# Fitting an antibody to a helix and its neighbouring loops on a DUF4160 protein

This site on a DUF4160 domain-containing protein from Porphyromonas asked an antibody to handle grease and charge together. Hydrophobic L7, Y8, L56 and I60 lay among polar K50, H52, R55, Q59 and E63. Most belonged to a helical stretch, with L7 on a strand and Y8 and K50 in loops. All structures and binding effects here were predicted from modelled interfaces, not measured.

Target: MPTIFTLYGYRFMFYSNDHEPIHVHAIKGNSRAKFDLFPTVVLVSSSGVKAHELRLLEQIVVENRAHIIEQWLIYFNSDRRYERN

Starting antibody: VH: EVKLVESEGGLVQPGSSMKFSCTASGFTFSKYDMAWVRQVPGKGLEWVANIDKDGSDTDYLDSLKSRFIISRDNAKNILYLQMSSLKSEDTATYYCARETDDQEFDYWGQGTTLTVSS VL: DIVMTQSQKFMSTSVGDRVSVTCKASQNIYTFLAWYQQKPGQSPKALIYSASSRFSGVPDRFTGSGSGTDFTLTINNVQSEDLAYFCQQGVSSPITFGGGTKLEIK

Predicted complex (target, then binder):
């Protein structure tokens, strides 16, 4: 499960079996959030994350959107299990 | 009108304990996180502690967490700060403040002064 | 801890001037920055939230700008009073404030 980066105690990462749409998971202890990245950043789900932390996580993902997408394509294109049409 | 009124301050000796209260009116107290912020005259502001809406979650400046206890009584609309083992560096004006969802302080009390002196 | 730095402690200005108060964060705080005004002998008053949004009742001569680490409060048409301005980050505990900037009106 690759970690893309860690910021403010959250790990921003993919699961090894993740599939499109391109998304990222932010995890800190039992707190978790999932963001879709395409065509824009959208919160998909969250658990145990306070409202102001969700706003922070969204801004982090927006700022890093291009980098996260690049890492997705590298990781899942390099591992042919997750190629999409 | 949102109002926050801190209890009277005082002069105490090092090692003493003191408790401040802050009476809230003009808003639904139980729907807001609350905080204490202190200020040494002529110096910057220092966040002391906060407490969530129902009182179940508290956070403190690390250097104070062993000596200070924040609490609230939502039935009476009162925020508290219990301070023990007071030191001269605790000398400050203490403000009760209402917290927004983004950890900003939109309303402040008038402040109450604690002086810790031998 | 996130250190908030207001590099100018005092600024001399005149009534009617345009003044910029700066604040620098020790790390990226995105837009989680607030500005407060404090008059002598009074408690702080909230001016700006989310870096650039005015709290209700705040005159439009106060404008917040910036994101990331560098933030500015612009005050147009400065009024006649000694006033202090503080920035505050709301992104992580402990919540921290800048040391303040005092305007001295000539």
């Amino acid at each position: 499960m690759p970690t893309i980066f860690t910021l403010y105690g959250y790990r921003f990462m993919f699961y090894s079996n993740d599939h499109e749409p391109i998304h990222v998971h932010a995890i800190k202890g039992n707190s978790r959030a999932k963001f879709d990245l395409f065509p824009t950043v959208v919160l998909v789900s969250s658990s145990g994350v306070k409202a102001h932390e969700l706003r922070l996580l969204e801004q982090i993902v927006v700022e890093n959107r291009a980098h996260i997408i690049e890492q997705w394509l590298i990781y899942f294109n390099s591992d042919r299990r997750y190629e999409r049409n | 009108e949102v109002k926050l009124v801190e209890s009277e301050g005082g002069l105490v000796q090092p090692g003493s304990s003191m408790k401040f209260s802050c009476t809230a009116s003009g808003f639904t107290f139980s729907k807001y996180d609350m905080a204490w912020v202190r200020q040494v005259p002529g110096k910057g502001l220092e966040w002391v502690a906060n407490i969530d809406k129902d009182g179940s979650d508290t956070d403190y400046l690390d250097s104070l967490k062993s000596r200070f206890i924040i609490s609230r009584d939502n039935a009476k609309n009162i925020l508290y700060l219990q301070m023990s083992s007071l030191k001269s560096e605790d000398t400050a004006t203490y403000y009760c403040a209402r917290e927004t969802d983004d950890q900003e302080f939109d309303y402040w009390g008038q402040g109450t002064t604690l002086t810790v002196s031998s | 801890d996130i250190v908030m730095t207001q590099s100018q402690k005092f600024m001399s200005t005149s009534v009617g001037d345009r003044v910029s108060v700066t604040c620098k964060a020790s790390q990226n705080i995105y837009t989680f920055l607030a500005w407060y005004q404090q008059k002598p002998g009074q408690s702080p008053k909230a001016l700006i939230y989310s870096a650039s949004s005015r709290f209700s009742g705040v005159p439009d001569r106060f404008t917040g700008s910036g994101s990331g680490t560098d933030f500015t409060l612009t005050i147009n048409n400065v009024q006649s009073e000694d006033l202090a301005y503080f920035c505050q980050q709301g992104v992580s505990s402990p919540i921290t404030f800048g040391g303040g900037t005092k305007l001295e009106i000539k």

Numbering runs sequentially along each chain. Antibody residues carry HC (heavy chain) or LC (light chain), and unlabelled residues belong to the target.

## HC T100G + LC S92T

HC T100 in CDR-H3 had no lasting target contact, while LC S92 in CDR-L3 rested against Y8. The modelled interaction got stronger, and this became the running best. HC G100 stayed out of contact and LC T92 still met Y8, so the contacts explained little, and neither swap could be credited alone.

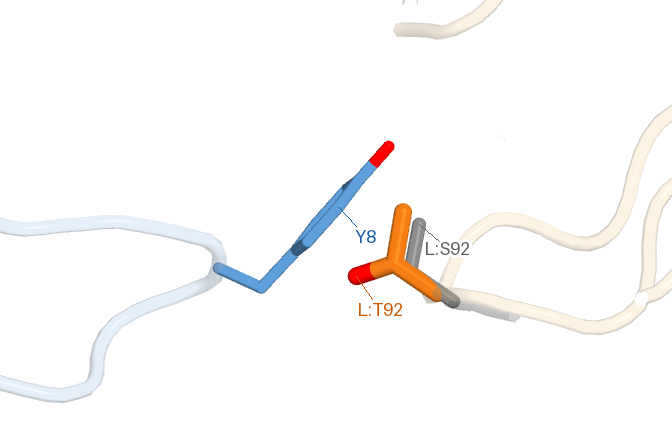
LC S92T beside Y8, with the old side chain gray, the new one orange and target residues blue. The close-ups each come from a single predicted structure, whose polar contacts are dashed; the text counts only contacts that most of the models share.

## LC F32I

LC F32 in CDR-L1 lay against R55 and L56. With isoleucine, predicted affinity was lower, and the swap was dropped. The complex could not be modelled reliably, but a branched side chain may have been a poor substitute for the flat ring.

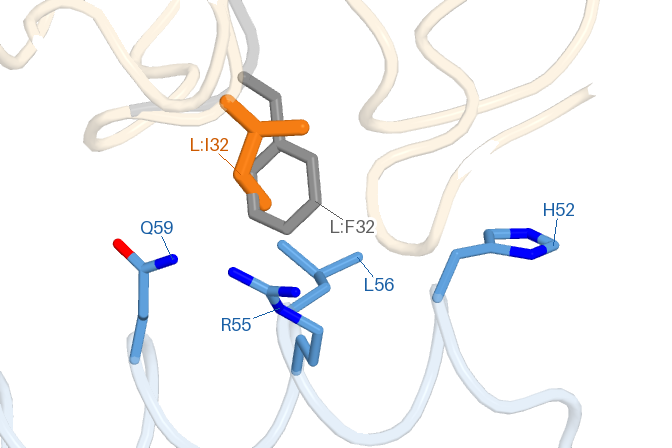
LC F32I with H52, R55, L56 and Q59.

## HC Q103F + LC T31S + LC T92F

HC Q103 touched and hydrogen-bonded to H52, LC T31 hydrogen-bonded to Q59, and LC T92 met Y8. The variant was a much poorer predicted binder and was set aside. No dependable pose emerged. Phenylalanine could not have kept the glutamine's hydrogen bond, though any of the swaps might have contributed.

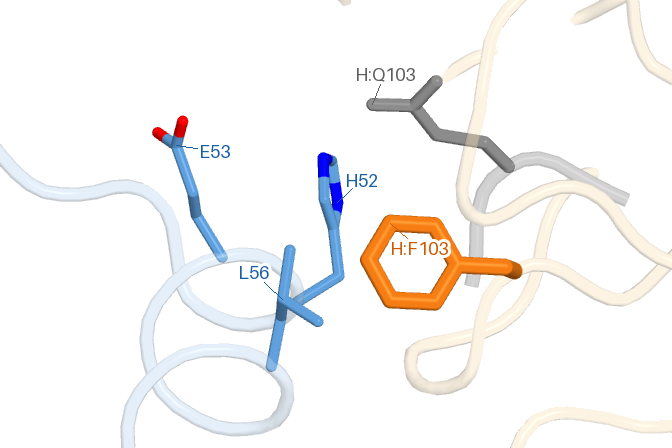
HC Q103F with H52, E53 and L56.

## LC F32K

This trial put lysine where LC F32 covered R55 and L56. The modelled interaction got much weaker, leaving the running best unchanged. The binding geometry was uncertain, but a positive charge between an arginine and a leucine would probably suit neither.

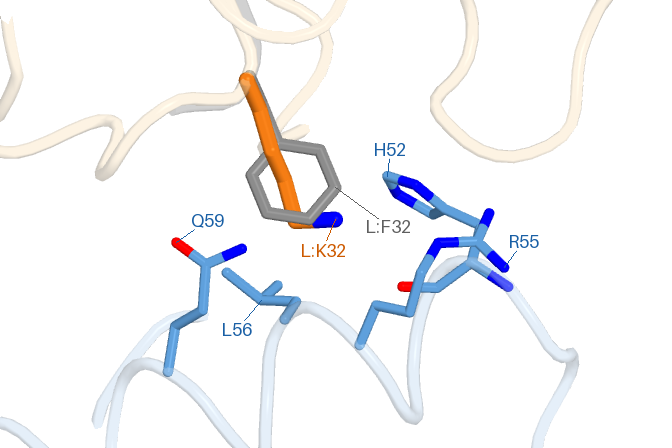
LC F32K laid onto the earlier design's pose, with H52, R55, L56 and Q59.

## HC D102W + LC F32M + LC T92F

HC D102 formed a salt bridge with R55, LC F32 touched R55 and L56, and LC T92 touched Y8. Predicted affinity was about the same, and the swaps were not kept.

HC W102 and LC M32 both leaned on R55, and LC F92 on Y8. HC D57 gained packing with K50, and HC D101 traded its backbone hydrogen bond to R55 for contacts with A51 and H52. LC I2 lost its packing on Y8, and LC Q27 its hydrogen bond there. Gains and losses may have cancelled.

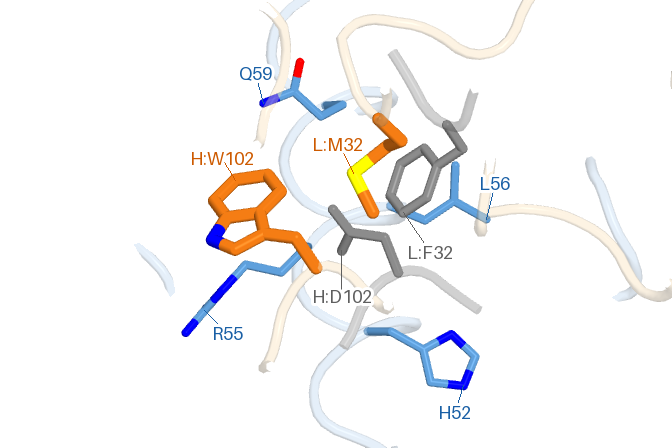
LC F32M and HC D102W with H52, R55, L56 and Q59.

## LC I29M + LC Y30N + LC V91Y

LC I29 only grazed Y8, and LC V91 sat against Y8 and L56. LC Y30 spanned L56, Q59, I60 and E63, hydrogen-bonding to the last. The variant was predicted to bind far more weakly and was discarded. With no trustworthy pose, losing the broad ring and crowding the valine's space were both plausible causes.

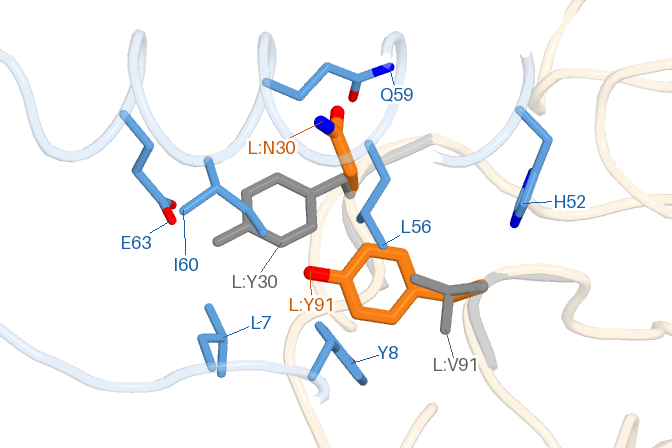
LC Y30N and LC V91Y laid onto the earlier design's pose, with L7, Y8, L56, I60 and E63.

## HC D102Y

Here the aspartate that paired with R55 was changed on its own. Predicted affinity was higher, giving a new running best. HC Y102 packed against R55, HC D101 exchanged its backbone hydrogen bond for a salt bridge to that arginine, and HC D57 gained packing with K50. An aromatic face probably suited the arginine's flat, charged group.

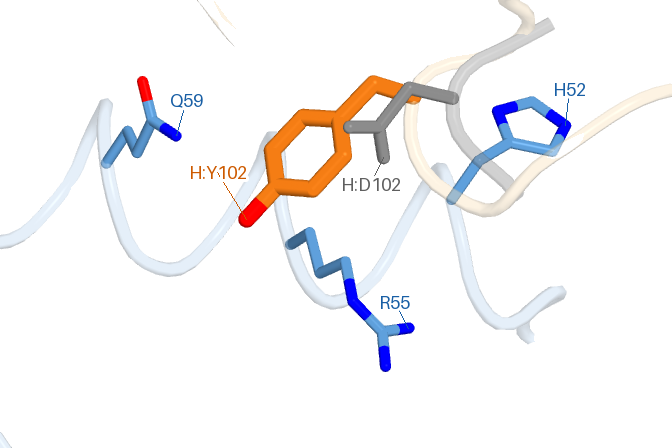
HC D102Y with H52, R55 and Q59.

## LC F32I alongside HC Y102

The ring over R55 and L56 was again replaced by isoleucine, now in the updated background. The result was a far poorer predicted binder and was not retained. LC I32 reached L56 and Q59 but not R55. LC Q27 lost its packing on Y8, and LC Y30 its hydrogen bond to E63, suggesting a disturbance along CDR-L1.

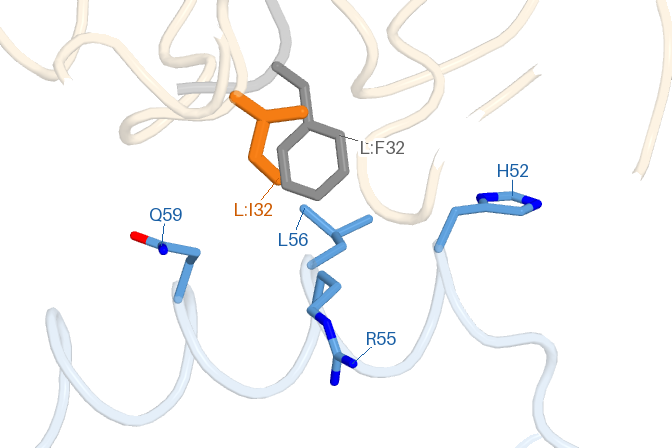
LC F32I with H52, R55, L56 and Q59.

## HC Y102R + LC Q27Y + LC V91I

HC Y102 lay on R55, LC Q27 touched and hydrogen-bonded to Y8, and LC V91 contacted Y8 and L56. Predicted affinity was much lower, so the running best stood. No reliable pose was found. Repulsion between HC R102 and R55 was one candidate, and disruption around Y8 another.

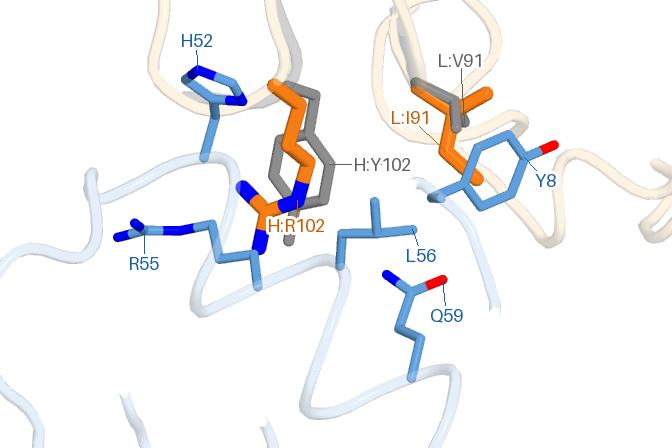
LC V91I and HC Y102R laid onto the earlier design's pose, with Y8, R55 and L56.

## HC Y102P + HC Q103V

These CDR-H3 neighbours engaged R55 and H52, respectively. The modelled interaction became much weaker, and both swaps were dropped. The pose was unresolved, but the pair removed a ring and a hydrogen-bonding amide, and proline may also have bent the loop.

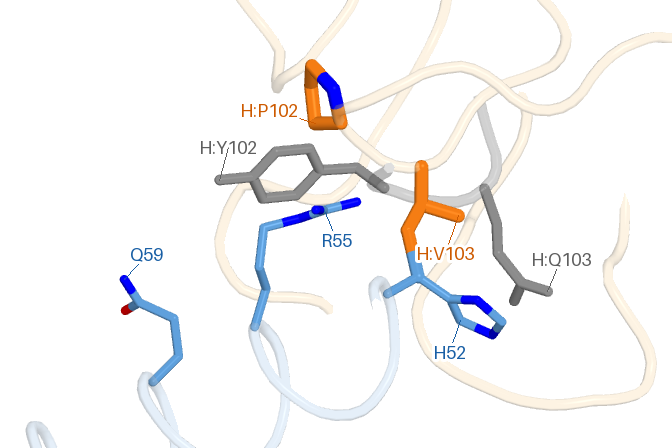
HC Y102P and HC Q103V with H52, R55 and Q59.

## LC T31P

LC T31 touched Q59 and hydrogen-bonded to it through both backbone and side chain. The proline variant was predicted to bind much more weakly and went no further. LC P31 still touched Q59, but those bonds vanished, as did the one from LC Y30 to E63. Proline has neither a backbone NH nor a hydroxyl, which likely explained the cost.

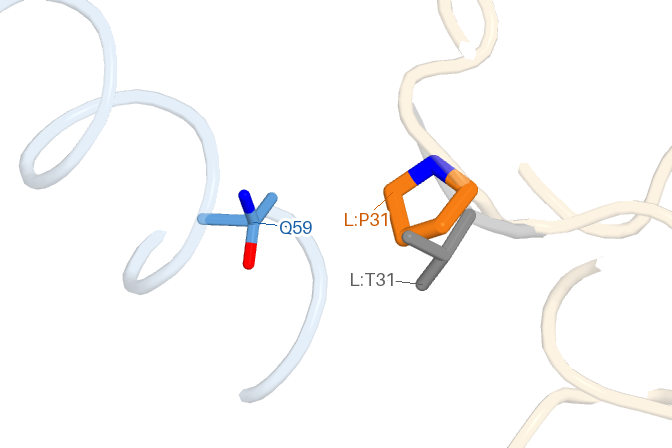
LC T31P beside Q59.

## LC N28S

LC N28 made a backbone hydrogen bond with Y8 and a side-chain one with E63. Serine gave a poorer predicted binder, so asparagine stayed. The backbone bond survived, but the E63 bond went, along with LC Q27's packing on Y8. Serine was probably too short to reach the glutamate.

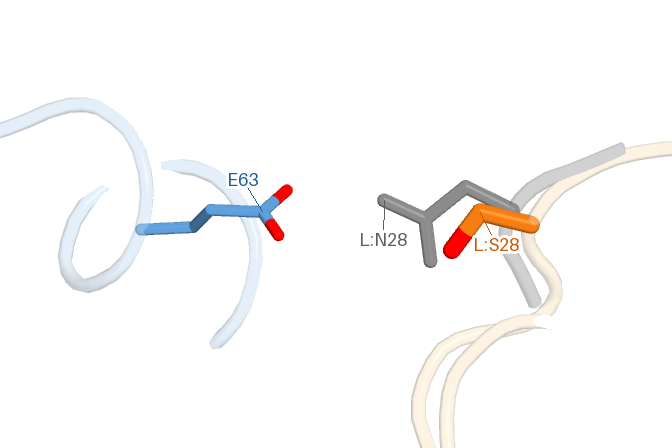
LC N28S beside E63.

## LC Y30F

LC Y30 lay across L7, L56, Q59, I60 and E63, with a hydrogen bond to E63. Without its hydroxyl, the design was predicted to bind more tightly and became the running best. LC F30 kept the packing and gave up the bond. On this largely greasy patch, the hydroxyl may have cost more to strip of water than its bond repaid.

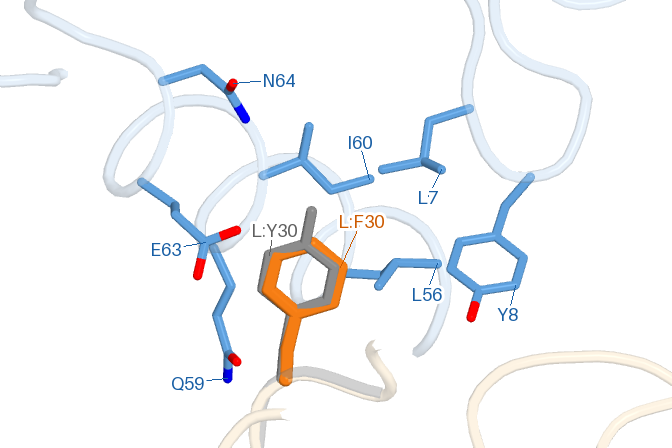
LC Y30F with L7, Y8, L56, Q59, I60 and E63.

## HC D101S

HC D101 touched R55 and formed a salt bridge with it. Predicted affinity was essentially unchanged, and the swap was not adopted in this trial. HC S101 kept the packing without the charge pair, suggesting that the bridge added little overall.

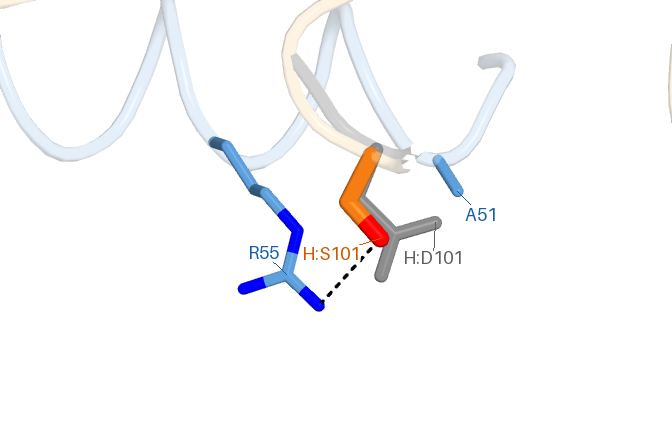
HC D101S with A51 and R55.

## LC F32M + LC T92S

LC F32 now contacted R55, L56 and Q59, while LC T92 met Y8. The modelled interaction got weaker, and the running best held. Both new residues kept those partners, but packing was lost between HC D101 and R55 and between LC T31 and Q59. The fit may have loosened, though neither swap was isolated.

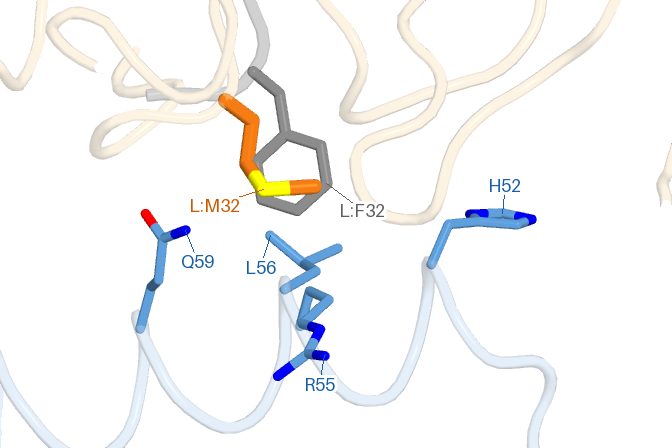
LC F32M with H52, R55, L56 and Q59.

## HC D101S + LC F55Y + LC I95L

HC D101 was salt-bridged to R55, whereas LC F55 in CDR-L2 and LC I95 in CDR-L3 had no persistent target contact. This combination was a better predicted binder and became the running best. HC S101 made a backbone hydrogen bond with R55, and the LC positions stayed out of contact. Since HC D101S alone had been neutral, the LC swaps presumably contributed indirectly, in a way the contacts did not reveal.

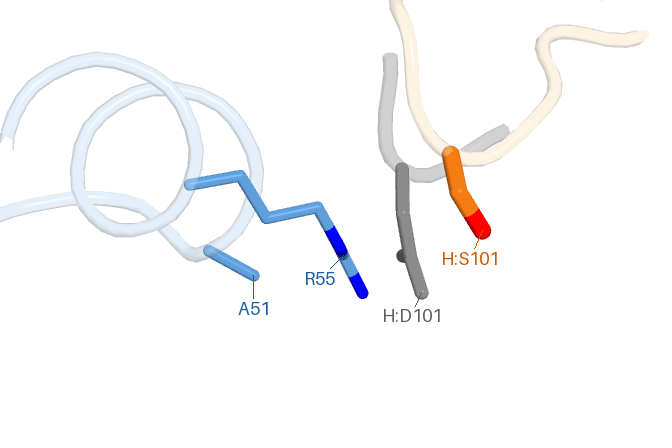
HC D101S with A51 and R55.

## LC V91F

LC V91 nestled against Y8 and L56. With phenylalanine, predicted affinity was far lower, and valine was retained. The complex could not be placed with confidence, but the ring was probably too large for the space.

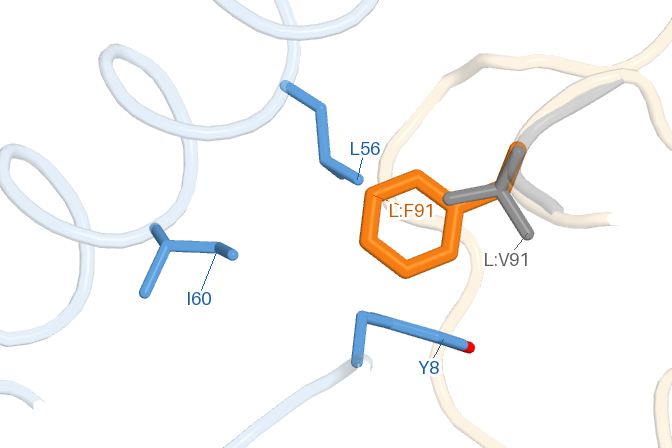
LC V91F laid onto the earlier design's pose, with Y8, L56 and I60.

## LC V91W

Tryptophan was tried at the same contact with Y8 and L56. It was predicted to bind far more weakly and was not kept. Again there was no dependable pose. Crowding seemed likely, since every larger residue tried here, alone or in combination, had accompanied a large predicted loss.

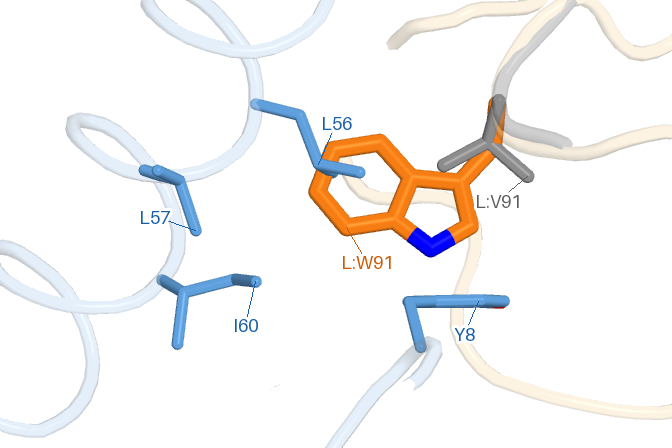
LC V91W laid onto the earlier design's pose, with Y8, L56, L57 and I60.

## What this target asks of a binder

The best design carried HC T100G + HC D101S + HC D102Y + LC Y30F + LC F55Y + LC S92T + LC I95L. It was a far better predicted binder than the start, with a confidently modelled interface.

Final antibody: VH: EVKLVESEGGLVQPGSSMKFSCTASGFTFSKYDMAWVRQVPGKGLEWVANIDKDGSDTDYLDSLKSRFIISRDNAKNILYLQMSSLKSEDTATYYCAREGSYQEFDYWGQGTTLTVSS VL: DIVMTQSQKFMSTSVGDRVSVTCKASQNIFTFLAWYQQKPGQSPKALIYSASSRYSGVPDRFTGSGSGTDFTLTINNVQSEDLAYFCQQGVTSPLTFGGGTKLEIK

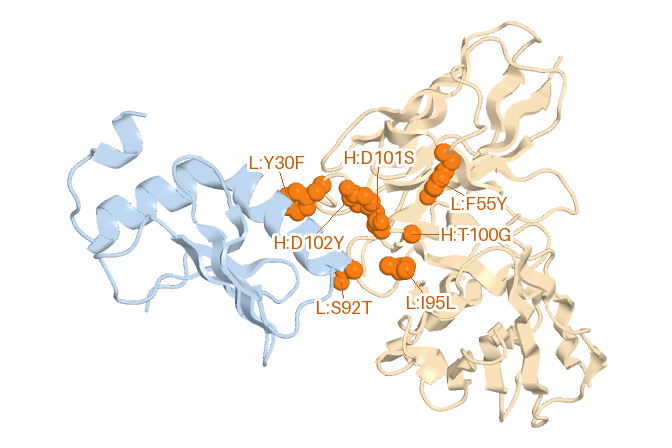
The whole final complex, with the target pale blue, the antibody pale orange and side chains that differ from the start as orange spheres.

The predictions favored aromatic cover along the helix: LC F30 over L7, L56 and I60, LC F32 across R55, L56 and Q59, and HC Y102 against R55. They also favored a compact LC V91 against Y8 and L56, and hydrogen-bonding residues at LC N28 for E63 and LC T31 for Q59. The final model retained HC Q103 on H52, HC D57 on K50, and LC I2, LC Q27 and LC T92 around Y8, though none was tested alone.

The predictions argued against bulk at LC 91, isoleucine or lysine at LC 32, proline at LC 31 and a shortened side chain at LC 28. Salt bridges to R55 and the LC Y30 hydrogen bond to E63 appeared dispensable.